# Nanobody mutations against a HicA family toxin

Target, a type II toxin-antitoxin system HicA family toxin from Bacteroidota: MVRHISNIPLTTFRKFLESKGLKIIRTRGGHEIWSRKDLHRPVVMQSHISPVPEFIVNQILKTIGSNREELGRFMNS

Starting nanobody: EVQLVESGGGLVQPGGSLRLSCAASDYPVSARNMGWYRQAPGKGREFVAAILRSGSTNYADSVKGRFTISRDNSKNTVYLQMNSLRAEDTAVYYCAAIEDATSENDYWGQGTQVTVSS

Structure prediction before any mutation:
Amino acid sequence: MVRHISNIPLTTFRKFLESKGLKIIRTRGGHEIWSRKDLHRPVVMQSHISPVPEFIVNQILKTIGSNREELGRFMNS
Amino acid sequence: EVQLVESGGGLVQPGGSLRLSCAASDYPVSARNMGWYRQAPGKGREFVAAILRSGSTNYADSVKGRFTISRDNSKNTVYLQMNSLRAEDTAVYYCAAIEDATSENDYWGQGTQVTVSS
Repeated sequence: MVRHISNIPLTTFRKFLESKGLKIIRTRGGHEIWSRKDLHRPVVMQSHISPVPEFIVNQILKTIGSNREELGRFMNS
Repeated sequence: EVQLVESGGGLVQPGGSLRLSCAASDYPVSARNMGWYRQAPGKGREFVAAILRSGSTNYADSVKGRFTISRDNSKNTVYLQMNSLRAEDTAVYYCAAIEDATSENDYWGQGTQVTVSS
């Protein structure tokens, strides 16, 4: 069973984004901006705040076409 | 221009309570996700709690069950009720108005010091 995992460390979430094919395209003003060719817009998160706020995780997962189950499998692997 | 002013910090004994306030000007607190963050000396800034535009709340595991974020739109103010305080809660607490994951526009208050010590 894959459990919902909260309080995801910033470093772990970055690795998850990389595993989904995203790359950092810019860092500016305390934020890092990630993109992938198929995305209509880049995603934005705070670059030095850990854990990543849960509502930001949820919004990013939705934007990149992923879900909590994929994230949970990644974090358990 | 959005301005956020925190108040309510101070010195409190372990097990005690404080309520932090974040008064916003020129911007309705219901129009953005509002959050509390904290930073202890020599450490990175840590997410504490958020209240979304929808009214839904998020908490870091370290504060769940002890802290409650709330919003009073008539006073244009966000609150953080902190109960059962511990020494590790000692930090400067910042209020922030944060965009979703599509924008770089965050607004931060100046911070209010909370010290938990016997």

The site spanned helical target residues from Glu54 to Ile60, strand residues including His31, Val44 and Gln46, and loops carrying Asn7, Ile49 and Pro53. The starting nanobody met it with all three CDRs and part of its framework. Both chains are numbered sequentially, without an antibody numbering scheme.

All structures and binding effects here are model predictions, and experiments might show something different. Each variant was made from the best design so far, called the reference, and compared with it. All mutations were in the nanobody.

## The CDR3 tip and CDR1

The first variant, A101F with S103V, was disfavored by the calculation. In CDR3, Ala101 had formed a backbone hydrogen bond with target Val44 and nestled against target Ile56 and Ile60, while Ser103 only grazed the surface. The variant could not be placed reliably. A phenyl ring may have been too large for the alanine's niche, though the valine could also have contributed.

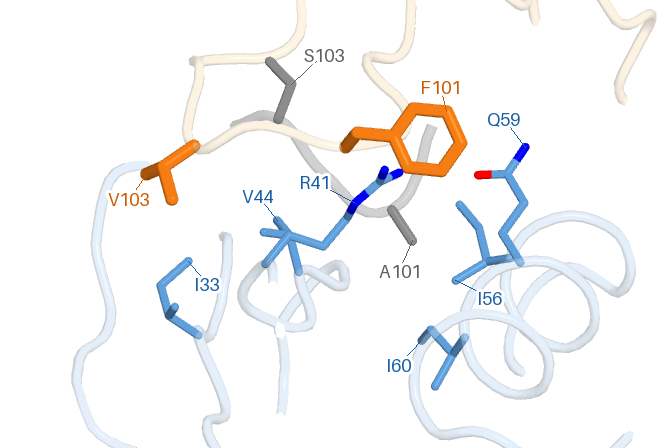
A101F and S103V near target Val44, Ile56, Gln59 and Ile60, with old side chains gray, new ones orange and target residues blue. These views use one predicted model apiece and draw its polar contacts as dashes; the discussion ignores those that don't recur across predictions.

The calculation disfavored N33I with A50V. Asn33 in CDR1 and Ala50 in CDR2 both lay against target Phe55. Branched hydrocarbon side chains can suit an aromatic ring, but this pair gave no dependable binding pose, perhaps because it crowded the available space.

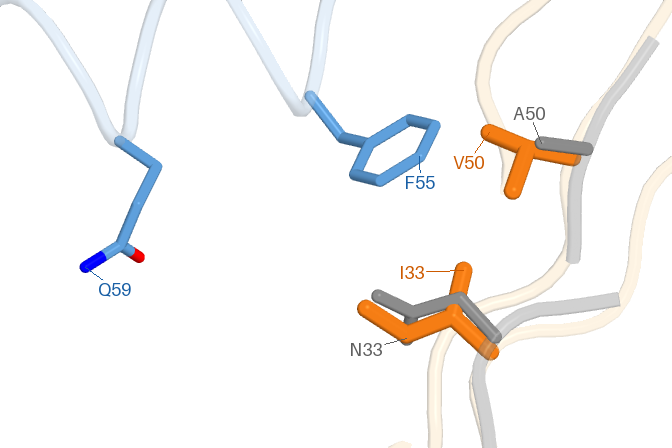
N33I and A50V beside target Phe55 and Gln59.

R32M, a lone CDR1 mutation, was disfavored. Arg32 had no persistent contact with the target, yet exchanging its charged side chain for a neutral one left the pose uncertain. The contacts did not explain why.

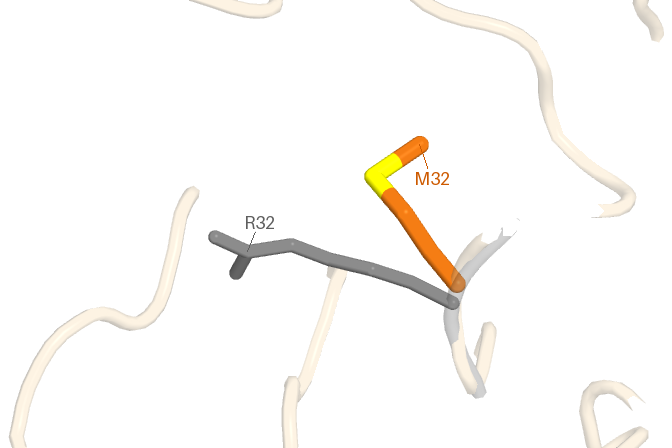
R32M, with no target residue close enough to draw.

## The target helix and its flanks

N58Q with D100T was favored by the calculation and became the reference. In CDR2, Gln58 kept the asparagine's hydrogen bond to the backbone of target Phe55 and, being longer, also packed against target Glu54 and Phe55. In CDR3, Asp100 had only brushed target Ile56 and Gln59, whereas neutral Thr100 rested on Gln59. Framework Tyr37 gained contact with target Pro53, and Asp61 lost a hydrogen bond to target Ser6. Closer packing was a plausible cause, but neither mutation could be credited alone.

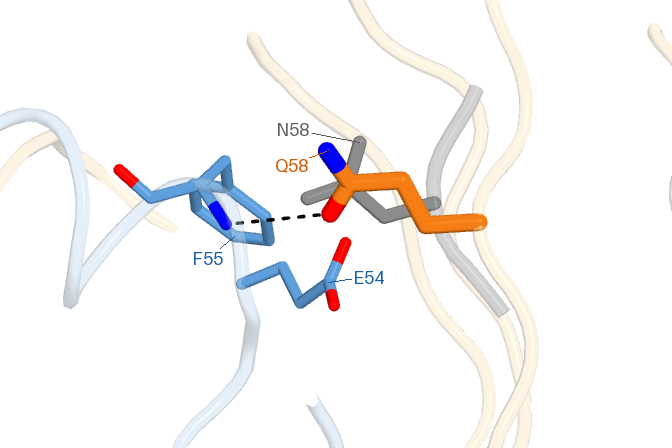
N58Q next to target Glu54 and Phe55.

Combining L52F and T102K was strongly disfavored. Leu52 in CDR2 had leaned on target Phe55, and Thr102 in CDR3 on target Arg41. No trustworthy pose emerged. The lysine may have been repelled by the arginine, or the larger ring may have fitted poorly against Phe55.

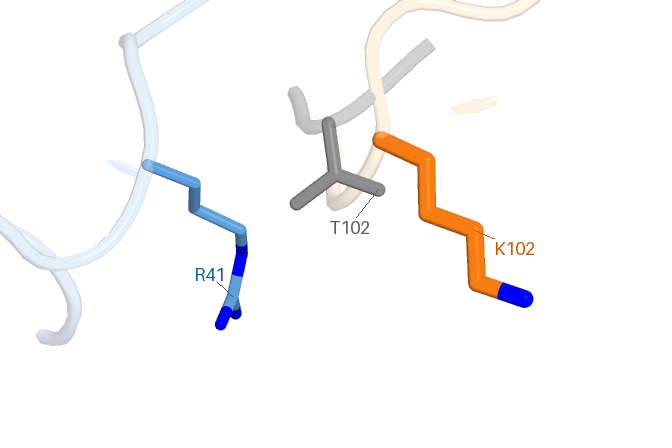
T102K near target Arg41, with the variant laid onto the earlier design's pose.

I98N with S103G was also heavily disfavored, and its placement was unresolved. Ile98 had given CDR3 a hydrophobic contact with target Phe55, which a polar amide would replace poorly. Ser103 hardly reached target Val44, but glycine there may have loosened the loop.

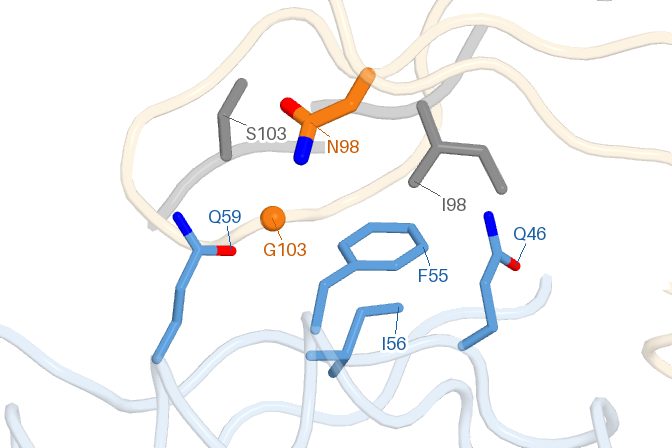
I98N and S103G with target Gln46, Phe55, Ile56 and Gln59.

The calculation disfavored L52I paired with Q58N. Ile52 still packed on target Phe55, but Asn58 retained only the contact with target Glu54, losing both packing and the hydrogen bond at Phe55. CDR3 also shifted: Thr100 gained contacts with target Ile56 and Gln59, while Ala101 lost its hold on target Val44 and Ile60, and Glu104 left target His31. The losses apparently outweighed the gains.

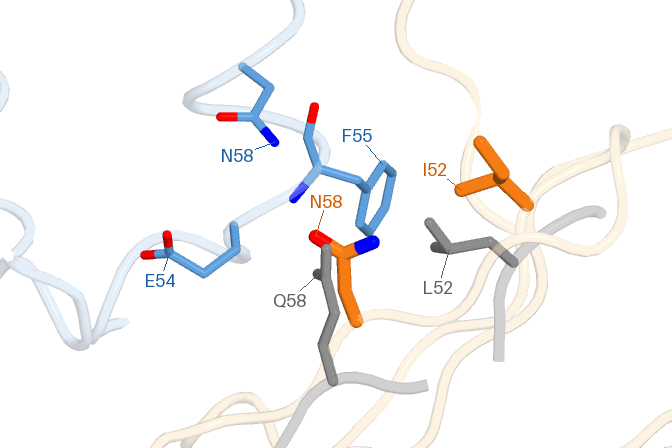
Q58N and L52I near target Glu54, Phe55 and Asn58.

For N33W with S103G, the result was strongly unfavorable. Tryptophan put a bulky double ring where the small Asn33 had met target Phe55, and glycine again removed the side chain near target Val44. With no reliable pose, crowding and loop flexibility both remained possible causes.

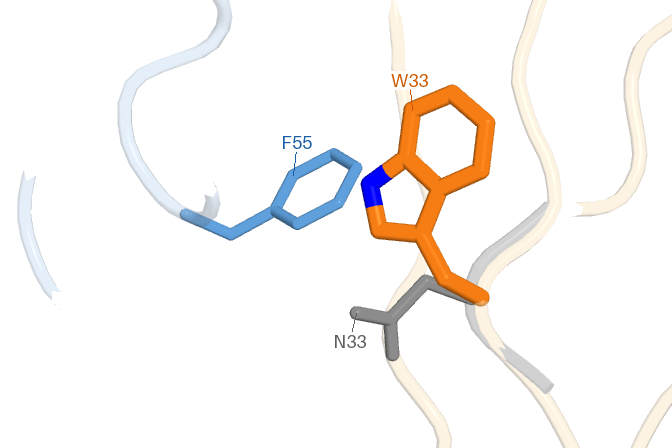
N33W beside target Phe55, with the variant laid onto the earlier design's pose.

## CDR3 along the strands and the surroundings of target Phe55

I98P with D106E was sharply disfavored by the calculation. Ile98 had packed on target Phe55, and Asp106 had hydrogen-bonded to target His31 and Gln46. The model found no convincing arrangement for the variant. Proline restricts the backbone, and glutamate carries the same charge farther out, so either could have disturbed these CDR3 contacts.

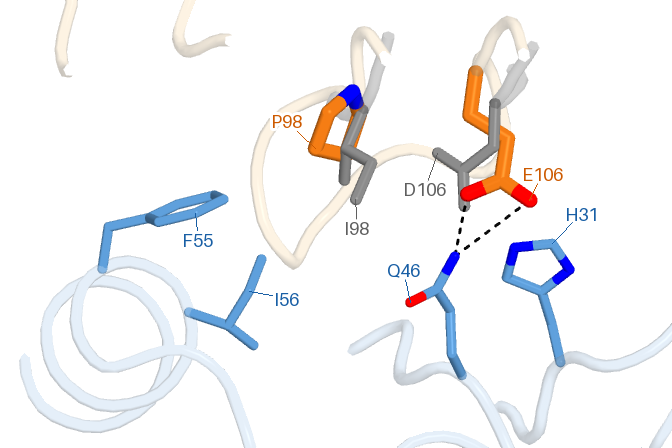
D106E and I98P with target His31, Gln46, Phe55 and Ile56.

On its own, A50W was strongly disfavored. The methyl group of Ala50 had sat against target Phe55, and with tryptophan the complex could not be modelled with confidence. Together with the earlier valine-containing variant, this suggested little spare room at this CDR2 position.

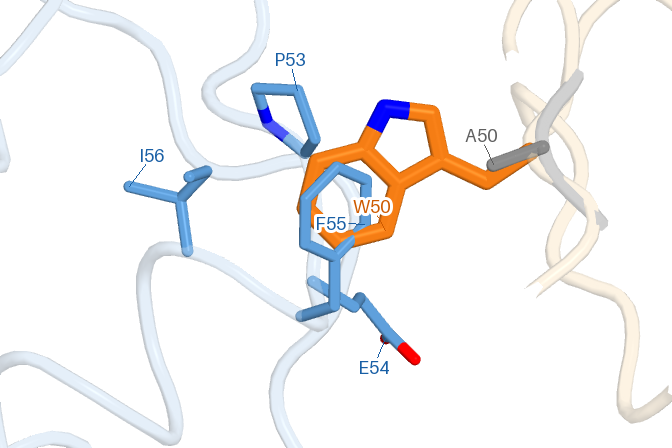
A50W near target Pro53, Glu54, Phe55 and Ile56, with the variant laid onto the earlier design's pose.

The calculation strongly disfavored R32Y with E104P, which yielded no settled pose. Arg32 had no lasting target contact, while Glu104 in CDR3 lay across target His31, Ile33 and Val44. Proline would shorten that reach and constrain the loop, but replacing Arg32 alone had already been unfavorable.

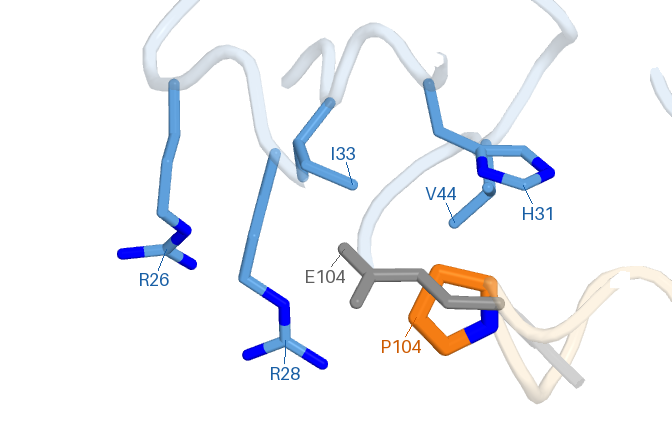
E104P among target Arg26, Arg28, His31, Ile33 and Val44.

N33Q with S103D was likewise disfavored by a wide margin. The first mutation lengthened the amide against target Phe55, and the second put a charge near hydrophobic target Val44. Either could have been a poor fit, and the pose was too uncertain to tell.

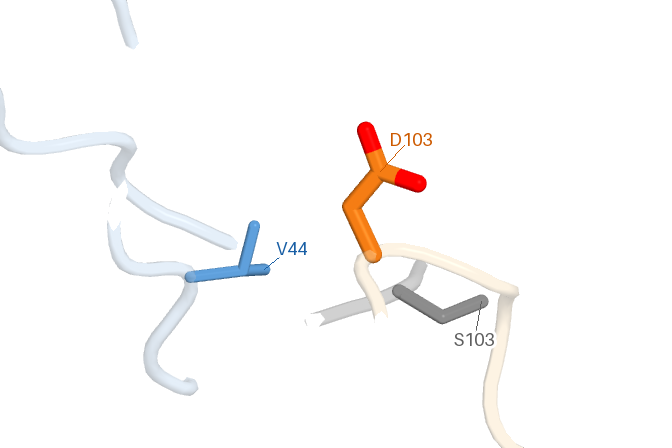
S103D near target Val44, with the variant laid onto the earlier design's pose.

Q58Y together with T100N was heavily disfavored and gave no reliable complex. Gln58 had packed on target Glu54 and Phe55 and hydrogen-bonded to the latter's backbone, a geometry that a rigid tyrosine would struggle to copy. Asparagine also lacked the methyl group of Thr100, which had lain against target Gln59.

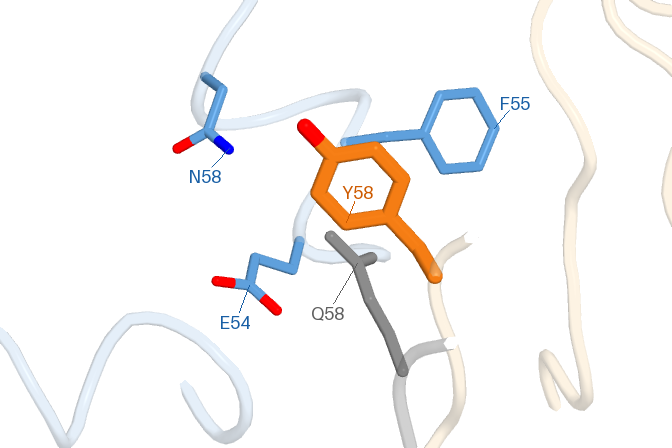
Q58Y beside target Glu54, Phe55 and Asn58.

N33V with E99V was disfavored. Val33 preserved the contact with target Phe55, but in CDR3 Val99 lost the glutamate's faint touch on target Phe55 and Ile56. Tyr37 also parted from target Pro53, and Glu104 from target His31. The added hydrophobic side chains thus brought no new packing.

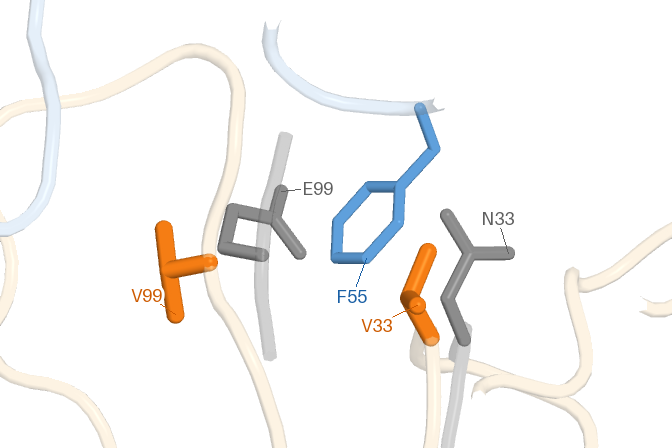
N33V and E99V with target Phe55.

## The CDR2 edge and the CDR3 loop

The single mutation Y59W was favored by the calculation and carried forward as the reference. In CDR2, both the tyrosine and the tryptophan only skimmed target Asn7, and Tyr37 lost its contact with target Pro53. These contacts did not account for the gain.

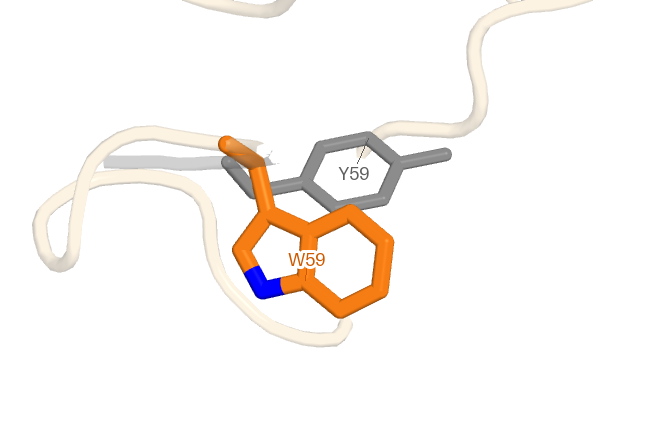
Y59W, with no target residue near enough to be shown.

The calculation favored A31S with S103T, making this variant the reference. Position 31 in CDR1 had no stable target contact before or after. Ser103 had scarcely touched target Val44, whereas Thr103 packed on target His31, and Tyr37 regained target Pro53. Threonine keeps the hydroxyl and adds a methyl group, which may have helped seat CDR3, although its effect was not separated from that of Ser31.

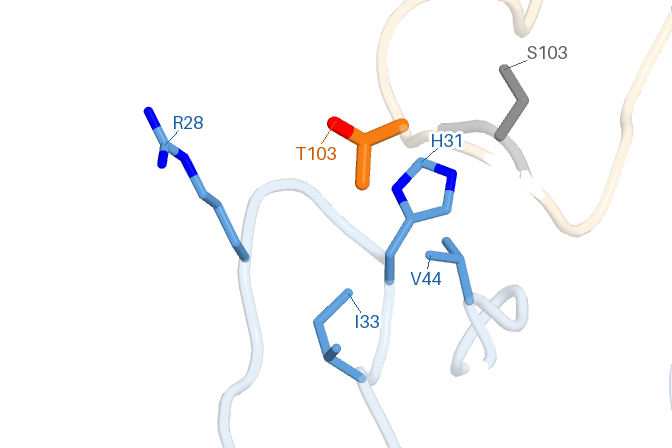
S103T near target Arg28, His31, Ile33 and Val44, with the old binder laid onto the new pose.

I98T with A101V was disfavored. In this reference, Ile98 packed on target Gln46 and Ile56, and the smaller, more polar Thr98 made only glancing contact with target Gln46 and Phe55. Ala101 by now barely reached target Val44, and valine added just a brush with target Arg41. Framework Arg45 gained packing on target Ile49, but Asp61 lost a hydrogen bond to target Asn7. Weaker packing at position 98 was a plausible cause.

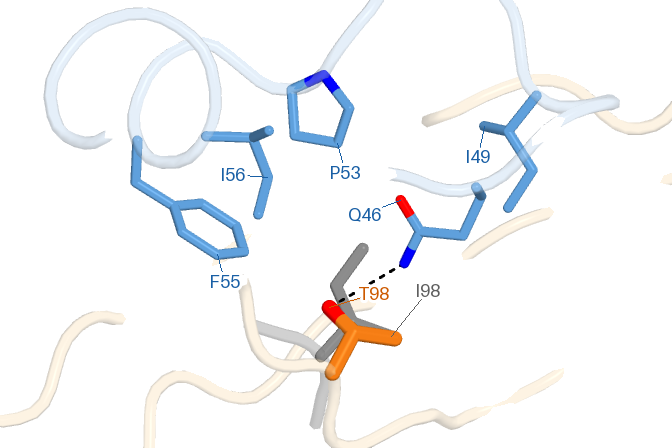
I98T with target Gln46, Ile49, Pro53, Phe55 and Ile56.

Q58N with T100D, which restored both starting residues, was strongly disfavored by the calculation. Asn58 kept contact with target Glu54 but lost the packing and hydrogen bond at target Phe55. Thr100 had come to occupy Ala101's former place, pairing backbones with target Val44 and packing on target Ile56 and Ile60. Asp100 merely grazed target Ile56 and Gln59, consistent with a charge being unwelcome in that hydrophobic niche. Ala101 gained contact with target Ile56, and Glu104 formed a salt bridge with target Arg26, but these did not compensate.

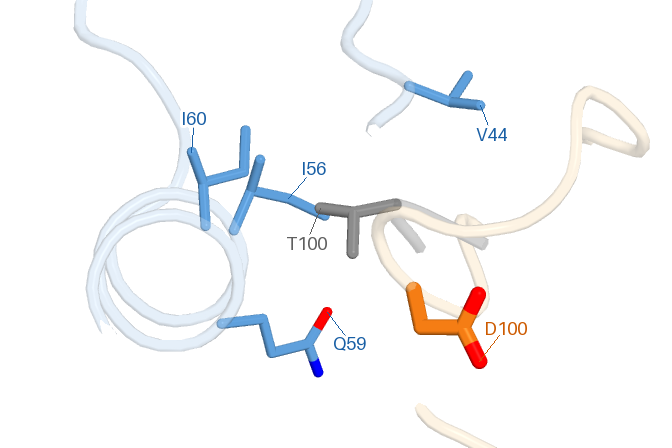
T100D near target Val44, Ile56, Gln59 and Ile60.

## The resulting interface

The best design carried A31S, N58Q, Y59W, D100T and S103T. The calculation favored it strongly over the start, with moderate confidence in the predicted interface.

Final nanobody: EVQLVESGGGLVQPGGSLRLSCAASDYPVSSRNMGWYRQAPGKGREFVAAILRSGSTQWADSVKGRFTISRDNSKNTVYLQMNSLRAEDTAVYYCAAIETATTENDYWGQGTQVTVSS

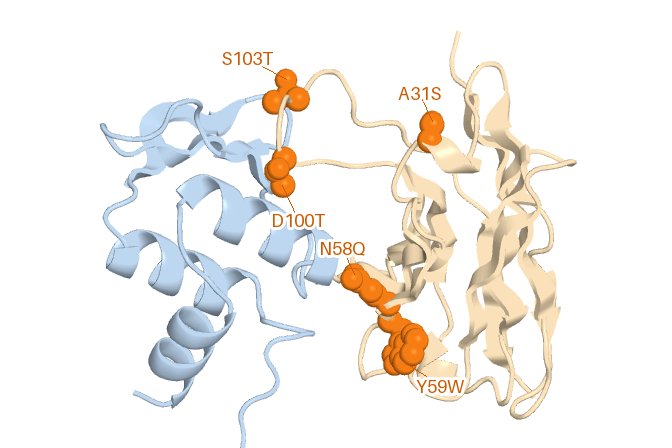
The final complex, with the target pale blue, the binder pale orange and side chains that differ from the start as orange spheres.

Around target Phe55, the predictions favored a close-fitting rim of nanobody Asn33, Ala50 and Leu52, with Gln58 reaching the target backbone. In CDR3 they favored hydrophobic Ile98 against target Gln46 and Ile56, and small, neutral Thr100 against target Val44, Ile56 and Ile60. Thr103 packed on target His31, while the short acid Asp106 hydrogen-bonded to target His31 and Gln46.

The framework also carried part of the modelled interface. Tyr37, Phe47 and Trp108 supplied aromatic packing over target Ile49, Pro51 and Pro53, Arg45 paired backbones with target Ser50, and Asp61 hydrogen-bonded to target Asn7. These positions were never mutated. Arg32 and Trp59 were preferred for reasons the contacts did not reveal.

The predictions argued against large aromatics crowding target Phe55, proline or glycine at the CDR3 positions tested, smaller polar replacements for Ile98, and an acid at position 100. Most of this evidence came from paired mutations, so it applies more firmly to those combinations than to any single residue.